A binder for this site on the bacterial sulfur reduction protein DsrE faces a mixed surface: nonpolar side chains, which favor burial, lie among charged ones, which are costly to take out of water. The candidate here is a 63-residue minibinder with two helices.

Target sequence: MKLAVILTKPPYGDVQAAEALRHSLGAVGDEIDLTMVLVDGGVLLSRKGQSQGETGYTNLGETLKDVVDMGGEVFADKTSLKECGLDVDDLIEGVQVVNGYDISERVRDADKTMIF

Starting binder sequence: NDPFSAAGYLEMIGYVIKRIKKAIEEYKNSSDKDKEELINLIERAIRIIERYAKNAIEALKAQ

Predicted starting complex, target first:
């Protein structure tokens, strides 16, 4: 079984990123084939080097890395990264950069999709 | 909600424990190469649990 979790909202001032991460961890724990997709403001979750002191928030990027470390796949939309001023070198290790075709295929192949 | 309240971190620890249990079962029937990778995954997962437990306590103190 395959689950797609799509995050559209930035991780600042919105609980949607935390909810997306919690569901993604649950999927990986249950051995559901997870595809996590970051689009629009959601790509900001993948920016490396953020500390609690820089943003004042709990470092949700650490939790994203936990998803990757436990075997979840995480994809960031190339166009959204460009619009947010992020380069591949700015991203947490293990996050894969994909285009709209790749996103569409992966979401179409999912058995269930959640959007945040 | 507070993104990861104390209760939230405990729930997340539960998810990580589930992954460890499966890795242990996979270990029994895996190749030597896959066994090394499974041990590395379990080691990372244990460090994640330790961090979540510490974070749960910090979240509790902040209430």

All structures, and all verdicts on whether binding rises, falls or holds, are computed rather than measured. Each trial mutates the template, meaning the best binder so far.

## Trial 1: Phe4 and Leu41

Problem: Binder loop residue Phe4 rests on target Ala18, Leu21, Leu60 and Thr63, while Leu41 in the binder's second helix grazes target Asp69 and Met70. Would mutating phenylalanine 4 to glutamine and leucine 41 to arginine be expected to raise or lower binding?

Solution: Lower it, most likely. Gln4 reaches only target Ala18, Arg41 finds no lasting partner, and the binder shifts. Lost nonpolar packing is a plausible cause, though the two mutations' effects cannot be separated.

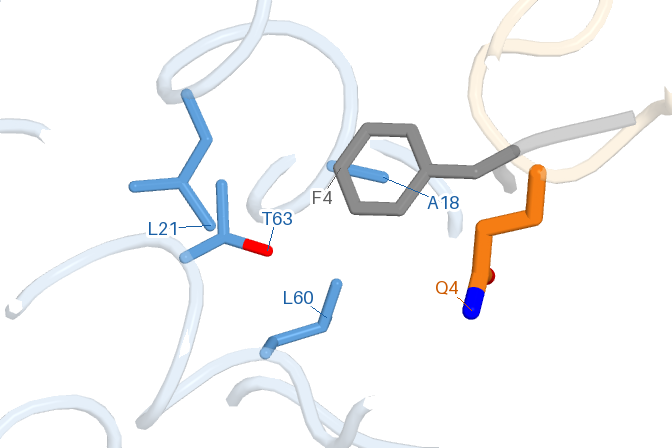
Phenylalanine 4 to glutamine, with the old side chain gray, the new one orange, and target Ala18, Leu21, Leu60 and Thr63 blue. Here and below, any dashes link polar atoms that lie close in one sampled model; the text counts only contacts that most of the models share.

## Trial 2: Arg51

Problem: Binder Arg51, in the second helix, forms salt bridges with target Glu62 and Asp66. Briefly: arginine 51 to isoleucine and predicted binding?

Solution: Impairs it greatly. Ile51 has no stable contact with the target. An uncharged side chain presumably leaves both carboxylates without their positive partner.

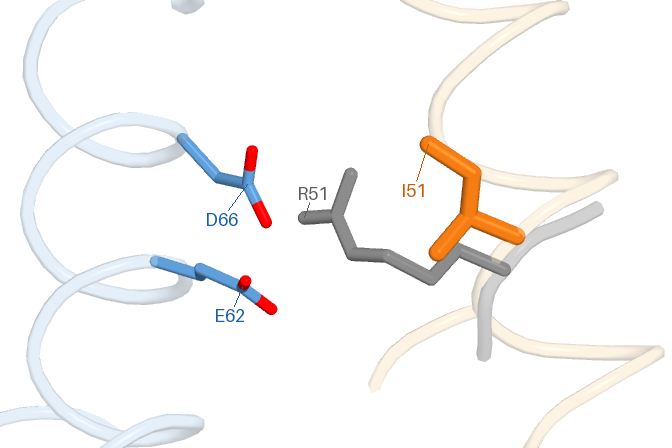
Arginine 51 to isoleucine, beside target Glu62 and Asp66.

## Trial 3: Arg51

Problem: The template retains Arg51, paired with target Glu62 and Asp66. Tell me if arginine 51 to asparagine is predicted to compromise binding.

Solution: Yes, modelled binding is compromised. Asn51 holds neither acid, suggesting that polarity cannot replace arginine's charge and reach.

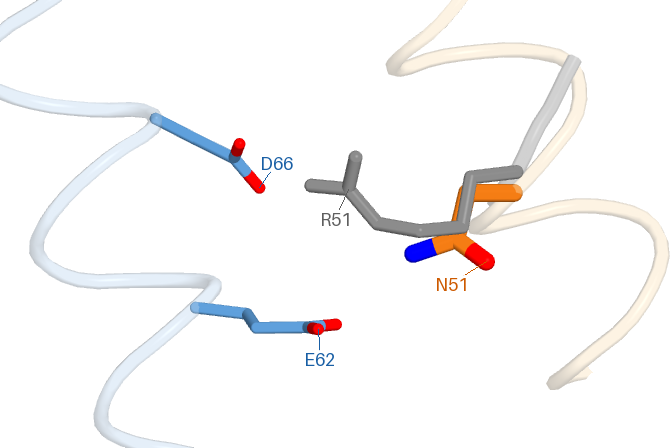
Arginine 51 to asparagine, beside target Glu62 and Asp66.

## Trial 4: Phe4 and Tyr15

Problem: Binder Phe4 contacts target Ala18, Leu21, Leu60 and Thr63; binder Tyr15, in the first helix, covers target Leu25 and Gly26. Say what phenylalanine 4 to glutamate plus tyrosine 15 to phenylalanine does to the interaction.

Solution: The predicted interaction loosens sharply. The binder cannot be placed reliably, so its contacts are unknown. Putting a charge against a nonpolar patch could be costly, but this trial isolates neither mutation.

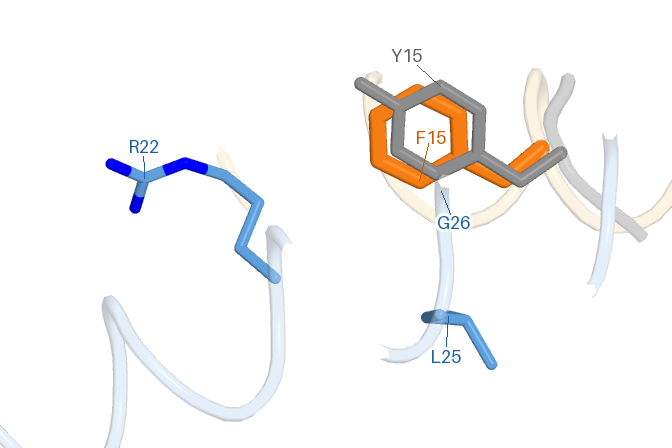
Tyrosine 15 to phenylalanine, with target Arg22, Leu25 and Gly26.

## Trial 5: Phe4

Problem: Binder Phe4 lies against target Ala18, Leu21, Leu60 and Thr63. Sort phenylalanine 4 to serine into one of three bins: stronger binder, weaker binder, or no change.

Solution: A much weaker binder is predicted. Ser4 keeps none of these contacts, probably being too small and polar to cover the patch.

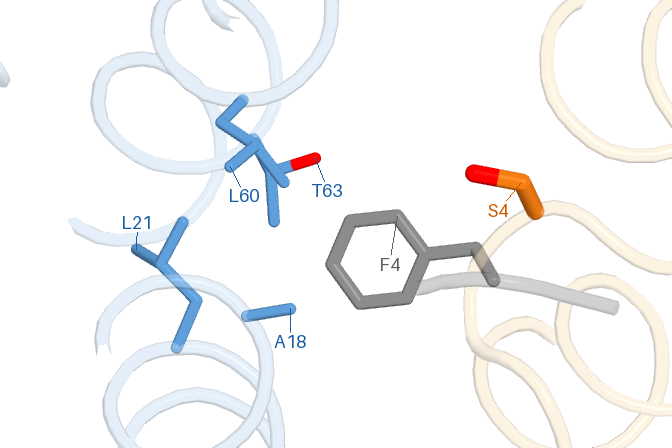
Phenylalanine 4 to serine, with target Ala18, Leu21, Leu60 and Thr63.

## Trial 6: Tyr9

Problem: Binder Tyr9, in the first helix, only brushes target Thr58. Relative to the template, would tyrosine 9 to serine be expected to raise or lower binding?

Solution: Most likely lower it, and by a lot. Ser9 has no lasting target contact, although binder Phe4 now meets target Thr58 and binder Tyr52 hydrogen-bonds to target Thr63. These contacts do not explain the loss; the ring may support the binder's own structure.

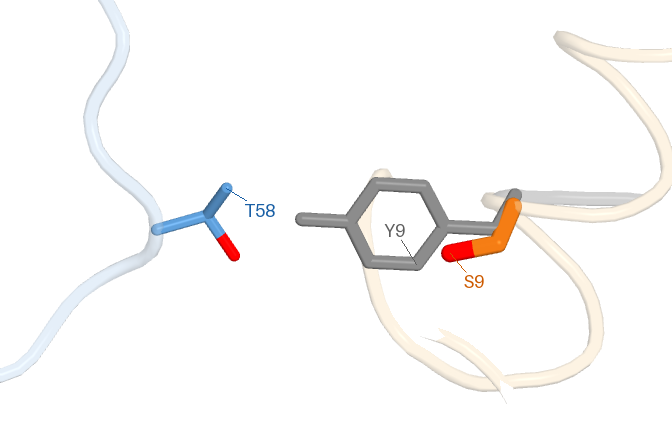
Tyrosine 9 to serine, near target Thr58.

## Trial 7: Arg19

Problem: Binder Arg19, in the first helix, leans on target Met70. Briefly: arginine 19 to methionine and computed binding?

Solution: Impairs it. Met19 touches target Val28 and Gly29 as well as Met70, so lost packing is no explanation. Arginine's positive, polar tip may suit this acidic neighborhood better.

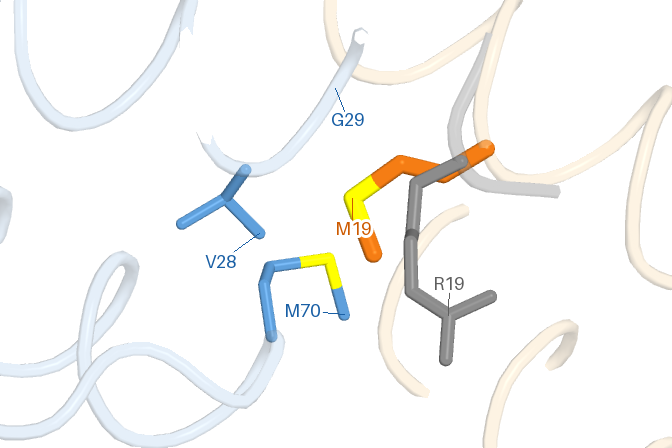
Arginine 19 to methionine, with target Val28, Gly29 and Met70.

## Trial 8: Ala59

Problem: Binder Ala59, late in the second helix, makes no regular contact with the target. Tell me if alanine 59 to leucine compromises binding.

Solution: It doesn't; it strengthens predicted binding, and Leu59 joins the template. Leucine makes no stable target contact either. An unfavorable approach between binder Glu26 and target Glu31 disappears, but that also happens in losing trials 1 and 6. The benefit may be indirect, perhaps through a steadier fold.

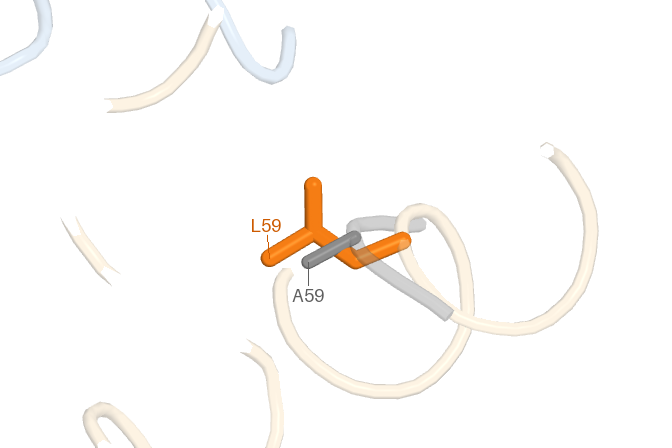
Alanine 59 to leucine, with no target residue near enough to draw.

## Trial 9: Arg19

Problem: In this template, binder Arg19 touches target Val28 and Met70 and hydrogen-bonds to the Met70 backbone. Say what arginine 19 to leucine does to the interaction.

Solution: It greatly loosens the modelled interaction. Leu19 keeps only the Met70 packing, and binder Pro3 leaves target Ala18. Like methionine, leucine offers neither a charge nor a side-chain hydrogen-bond donor, which may account for both results.

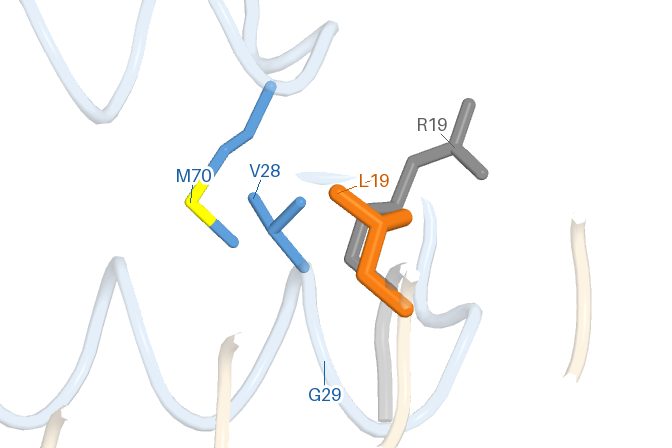
Arginine 19 to leucine, with target Val28, Gly29 and Met70.

## Trial 10: Leu41

Problem: Binder Leu41 sits at the fringe of target Asp69 and Met70. Sort leucine 41 to histidine: stronger binder, weaker binder, or no change.

Solution: Weaker binder, by prediction. His41 skims the same residues, and binder Tyr9 gains a hydrogen bond to target Asn59, but binder Arg44 loses its hold on target Asp69. The polar ring may unsettle this edge of the interface.

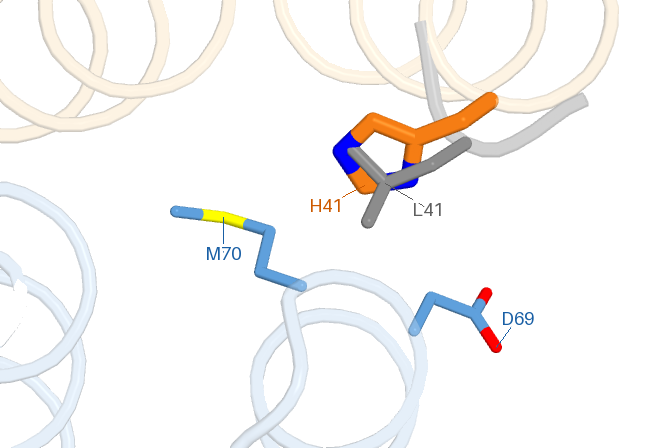
Leucine 41 to histidine, near target Asp69 and Met70.

## Trial 11: Ile48

Problem: Binder Ile48, in the second helix, presses against target Asp66 and Met70. Would isoleucine 48 to leucine be expected to raise or lower binding?

Solution: Lower it substantially, most likely. No trustworthy bound arrangement emerges, leaving no contacts to inspect. Because the two residues are isomers, the fit may depend on where the side chain branches.

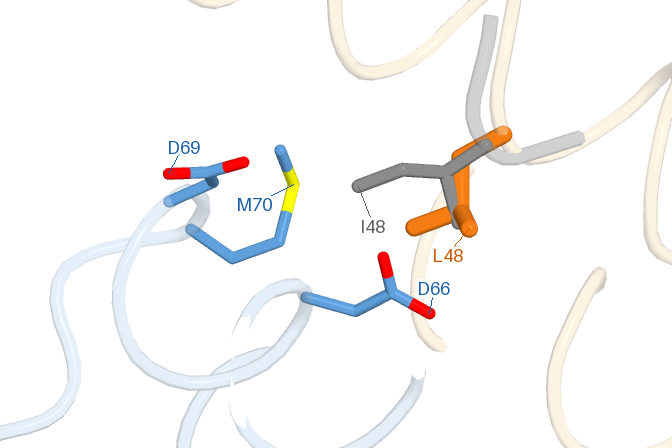
Isoleucine 48 to leucine, with target Asp66, Asp69 and Met70.

## Trial 12: Phe4

Problem: The template's Phe4 contacts target Ala18, Leu60 and Thr63. Briefly: phenylalanine 4 to methionine and expected binding?

Solution: Impairs it. Met4 reaches the same residues, while binder Glu26 again approaches the like-charged target Glu31. A flexible chain probably covers the patch less well than a broad, rigid ring.

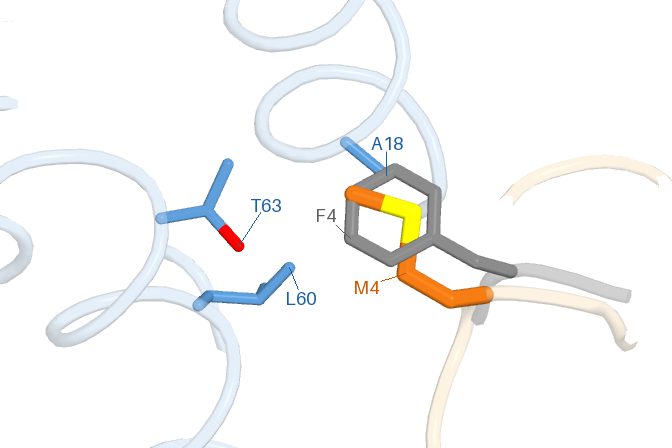
Phenylalanine 4 to methionine, with target Ala18, Leu60 and Thr63.

## Trial 13: Arg44

Problem: Binder Arg44, in the second helix, lies against target Asp69 and hydrogen-bonds to its backbone. Tell me if arginine 44 to lysine compromises binding.

Solution: It doesn't; computed binding strengthens, and Lys44 is carried forward. Lysine keeps the packing and trades the backbone bond for a salt bridge with Asp69. Its shorter side chain may place the charge better for that carboxylate.

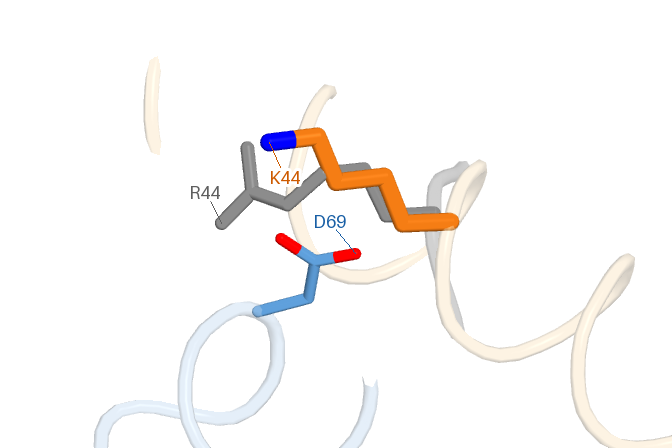
Arginine 44 to lysine, beside target Asp69.

## Trial 14: Pro3 and Arg51

Problem: Binder loop residue Pro3 touches target Ala18, and binder Arg51 pairs with target Glu62 and Asp66. Say what proline 3 to tyrosine plus arginine 51 to tyrosine does to the interaction.

Solution: The predicted interaction becomes far looser. Tyr3 contacts target Ala18, Tyr57 and Leu60 and hydrogen-bonds to the target backbone at Pro11 and Gly13. Tyr51 makes only a hydrogen bond to Glu62. The missing salt bridges are a likely cause, given trials 2 and 3, but Tyr3's own effect is unknown.

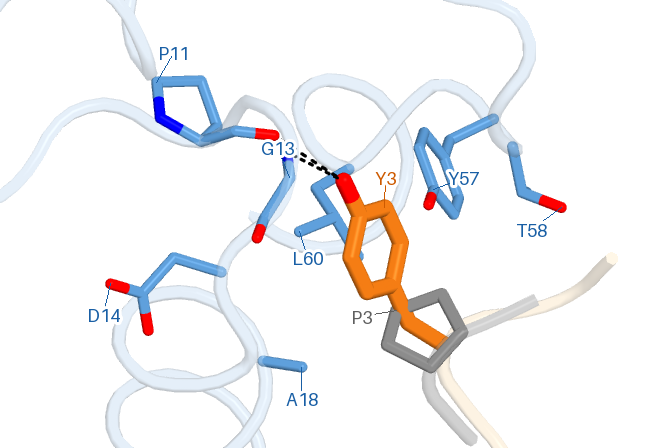
Proline 3 to tyrosine, among target residues including Pro11, Gly13, Ala18, Tyr57 and Leu60.

## Trial 15: Tyr15 and Ala45

Problem: Binder Tyr15 covers target Leu25 and Gly26; binder Ala45, in the second helix, has no regular target partner. Sort tyrosine 15 to phenylalanine plus alanine 45 to glycine: stronger binder, weaker binder, or no change.

Solution: A stronger binder is predicted, and both mutations enter the template. Phe15 keeps the ring's contacts, Gly45 grazes target Met70, and binder Val16 now meets target Leu25. Trimming a hydroxyl and a methyl may allow a closer fit, though neither mutation can be credited alone.

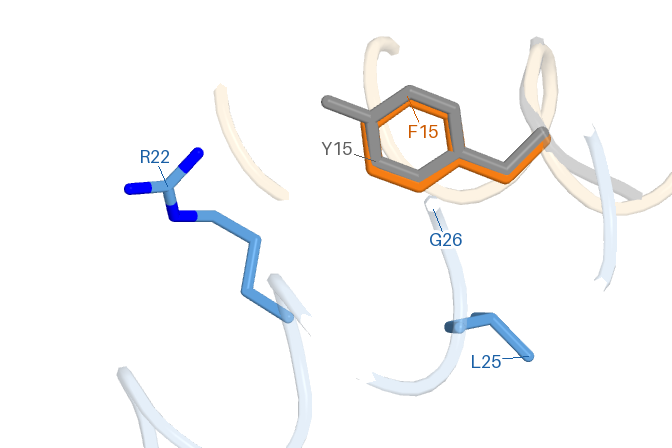
Tyrosine 15 to phenylalanine, with target Arg22, Leu25 and Gly26.

## Trial 16: Asn1

Problem: At the binder's tip, Asn1 lightly brushes the target loop from Thr55 to Thr58. Would asparagine 1 to glutamine be expected to raise or lower binding?

Solution: Neither; it would likely leave binding about the same, and the template keeps Asn1. Gln1 just reaches target Tyr57. Such marginal contacts probably contribute little with either amide.

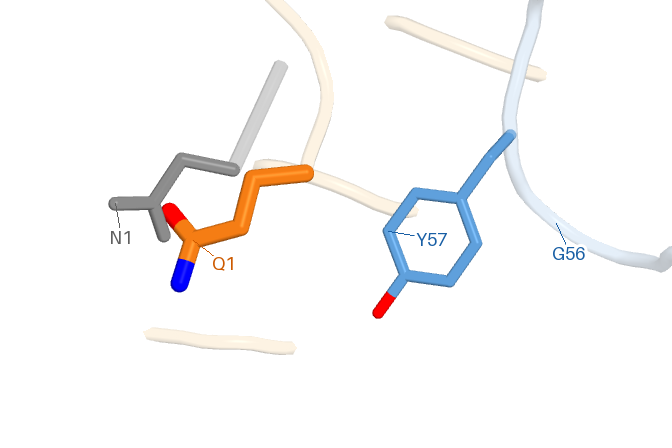
Asparagine 1 to glutamine, near target Gly56 and Tyr57.

## Trial 17: Lys22

Problem: Binder Lys22, in the first helix, forms a salt bridge with target Glu31. Briefly: lysine 22 to glutamine and predicted binding?

Solution: Essentially no effect, so Lys22 stays. Gln22 lies against Glu31 and hydrogen-bonds to the backbone of target Gly29, which may offset the lost charge pair.

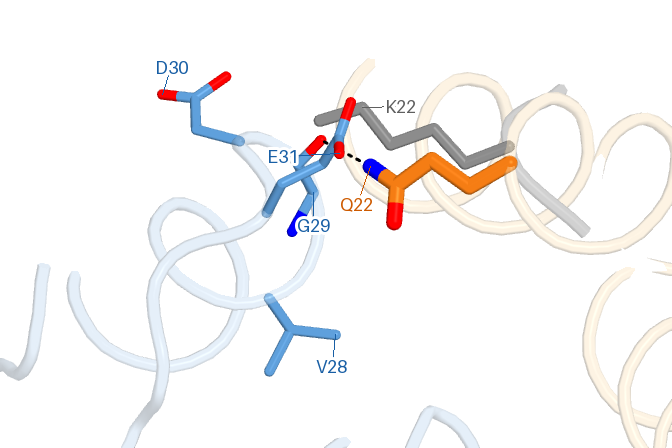
Lysine 22 to glutamine, with target Val28, Gly29, Asp30 and Glu31.

## Trial 18: Phe15 and Arg19

Problem: Binder Phe15 covers target Leu25 and Gly26, while binder Arg19 touches target Val28 and Met70, bonding to the latter's backbone. Tell me if phenylalanine 15 to arginine plus arginine 19 to lysine compromises binding.

Solution: Yes, modelled binding is severely compromised. Arg15 pairs with target Asp30 but leaves Leu25. Lys19 pairs with target Glu31 and bonds to the Val28 and Met70 backbones, while binder Phe4 loses target Ala18 and Leu60. The new salt bridges apparently cannot repay the lost packing, though each mutation's share is unclear.

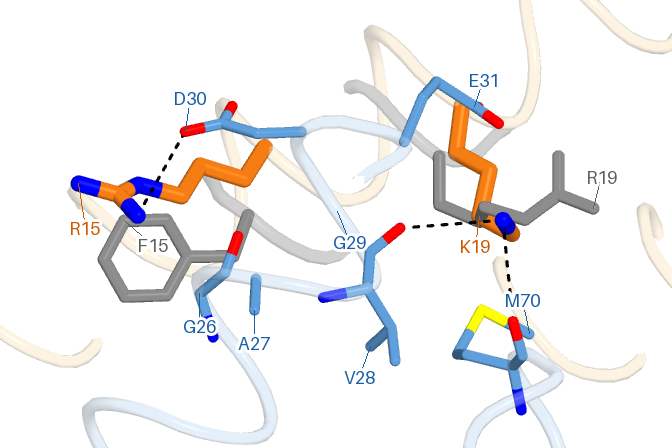
Phenylalanine 15 to arginine and arginine 19 to lysine, with target Gly26 through Glu31 and Met70.

## Trial 19: Met12 and Arg19

Problem: Binder Met12, in the first helix, rests on target Arg22 and Leu25; binder Arg19 engages target Val28 and Met70. Say what methionine 12 to arginine plus arginine 19 to tyrosine does to the interaction.

Solution: The computed interaction loosens greatly, and the binder shifts. Arg12 keeps Leu25 and hydrogen-bonds to target Thr63, while Tyr19 retains only the Met70 packing. Repulsion from target Arg22, the lost bond to the Met70 backbone, or both may be responsible.

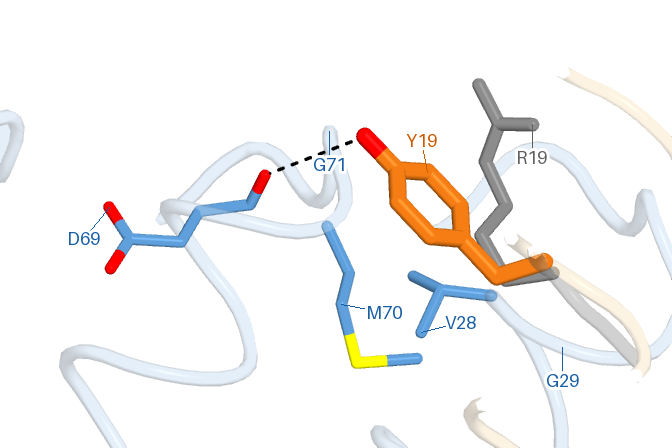
Arginine 19 to tyrosine, with target Val28, Gly29, Asp69, Met70 and Gly71.

## The resulting design

The best design combines tyrosine 15 to phenylalanine, arginine 44 to lysine, alanine 45 to glycine and alanine 59 to leucine. It is predicted to bind far better than the start, with a confidently modelled interface.

Final binder sequence: NDPFSAAGYLEMIGFVIKRIKKAIEEYKNSSDKDKEELINLIEKGIRIIERYAKNAIELLKAQ

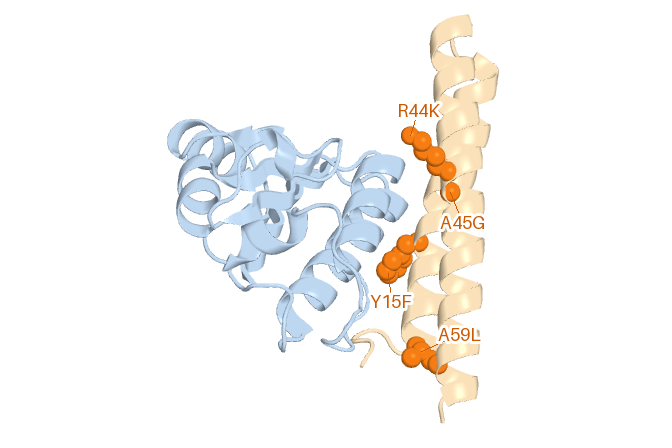
The final complex, with the target pale blue, the binder pale orange and side chains differing from the start as orange spheres.

The predictions favor a closely fitted nonpolar center. Binder position 4 does best with phenylalanine against target Ala18, Leu60 and Thr63, and position 48 with isoleucine against target Asp66 and Met70. Binder Met12, Phe15, Val16 and Tyr52 gather around target Leu25, although none is tested alone.

Around that center, they favor long, positive binder side chains: Arg51 for target Glu62 and Asp66, Lys44 for target Asp69, and Arg19 for the backbone of target Met70. They also prefer binder Tyr9 and Leu59 despite little or no target contact, and tolerate glutamine at binder positions 1 and 22.

In the binder, the predictions argue against small, polar or flexible replacements at position 4, uncharged residues at 19 or 51, histidine at 41, leucine at 48, and giving up nonpolar packing for extra salt bridges.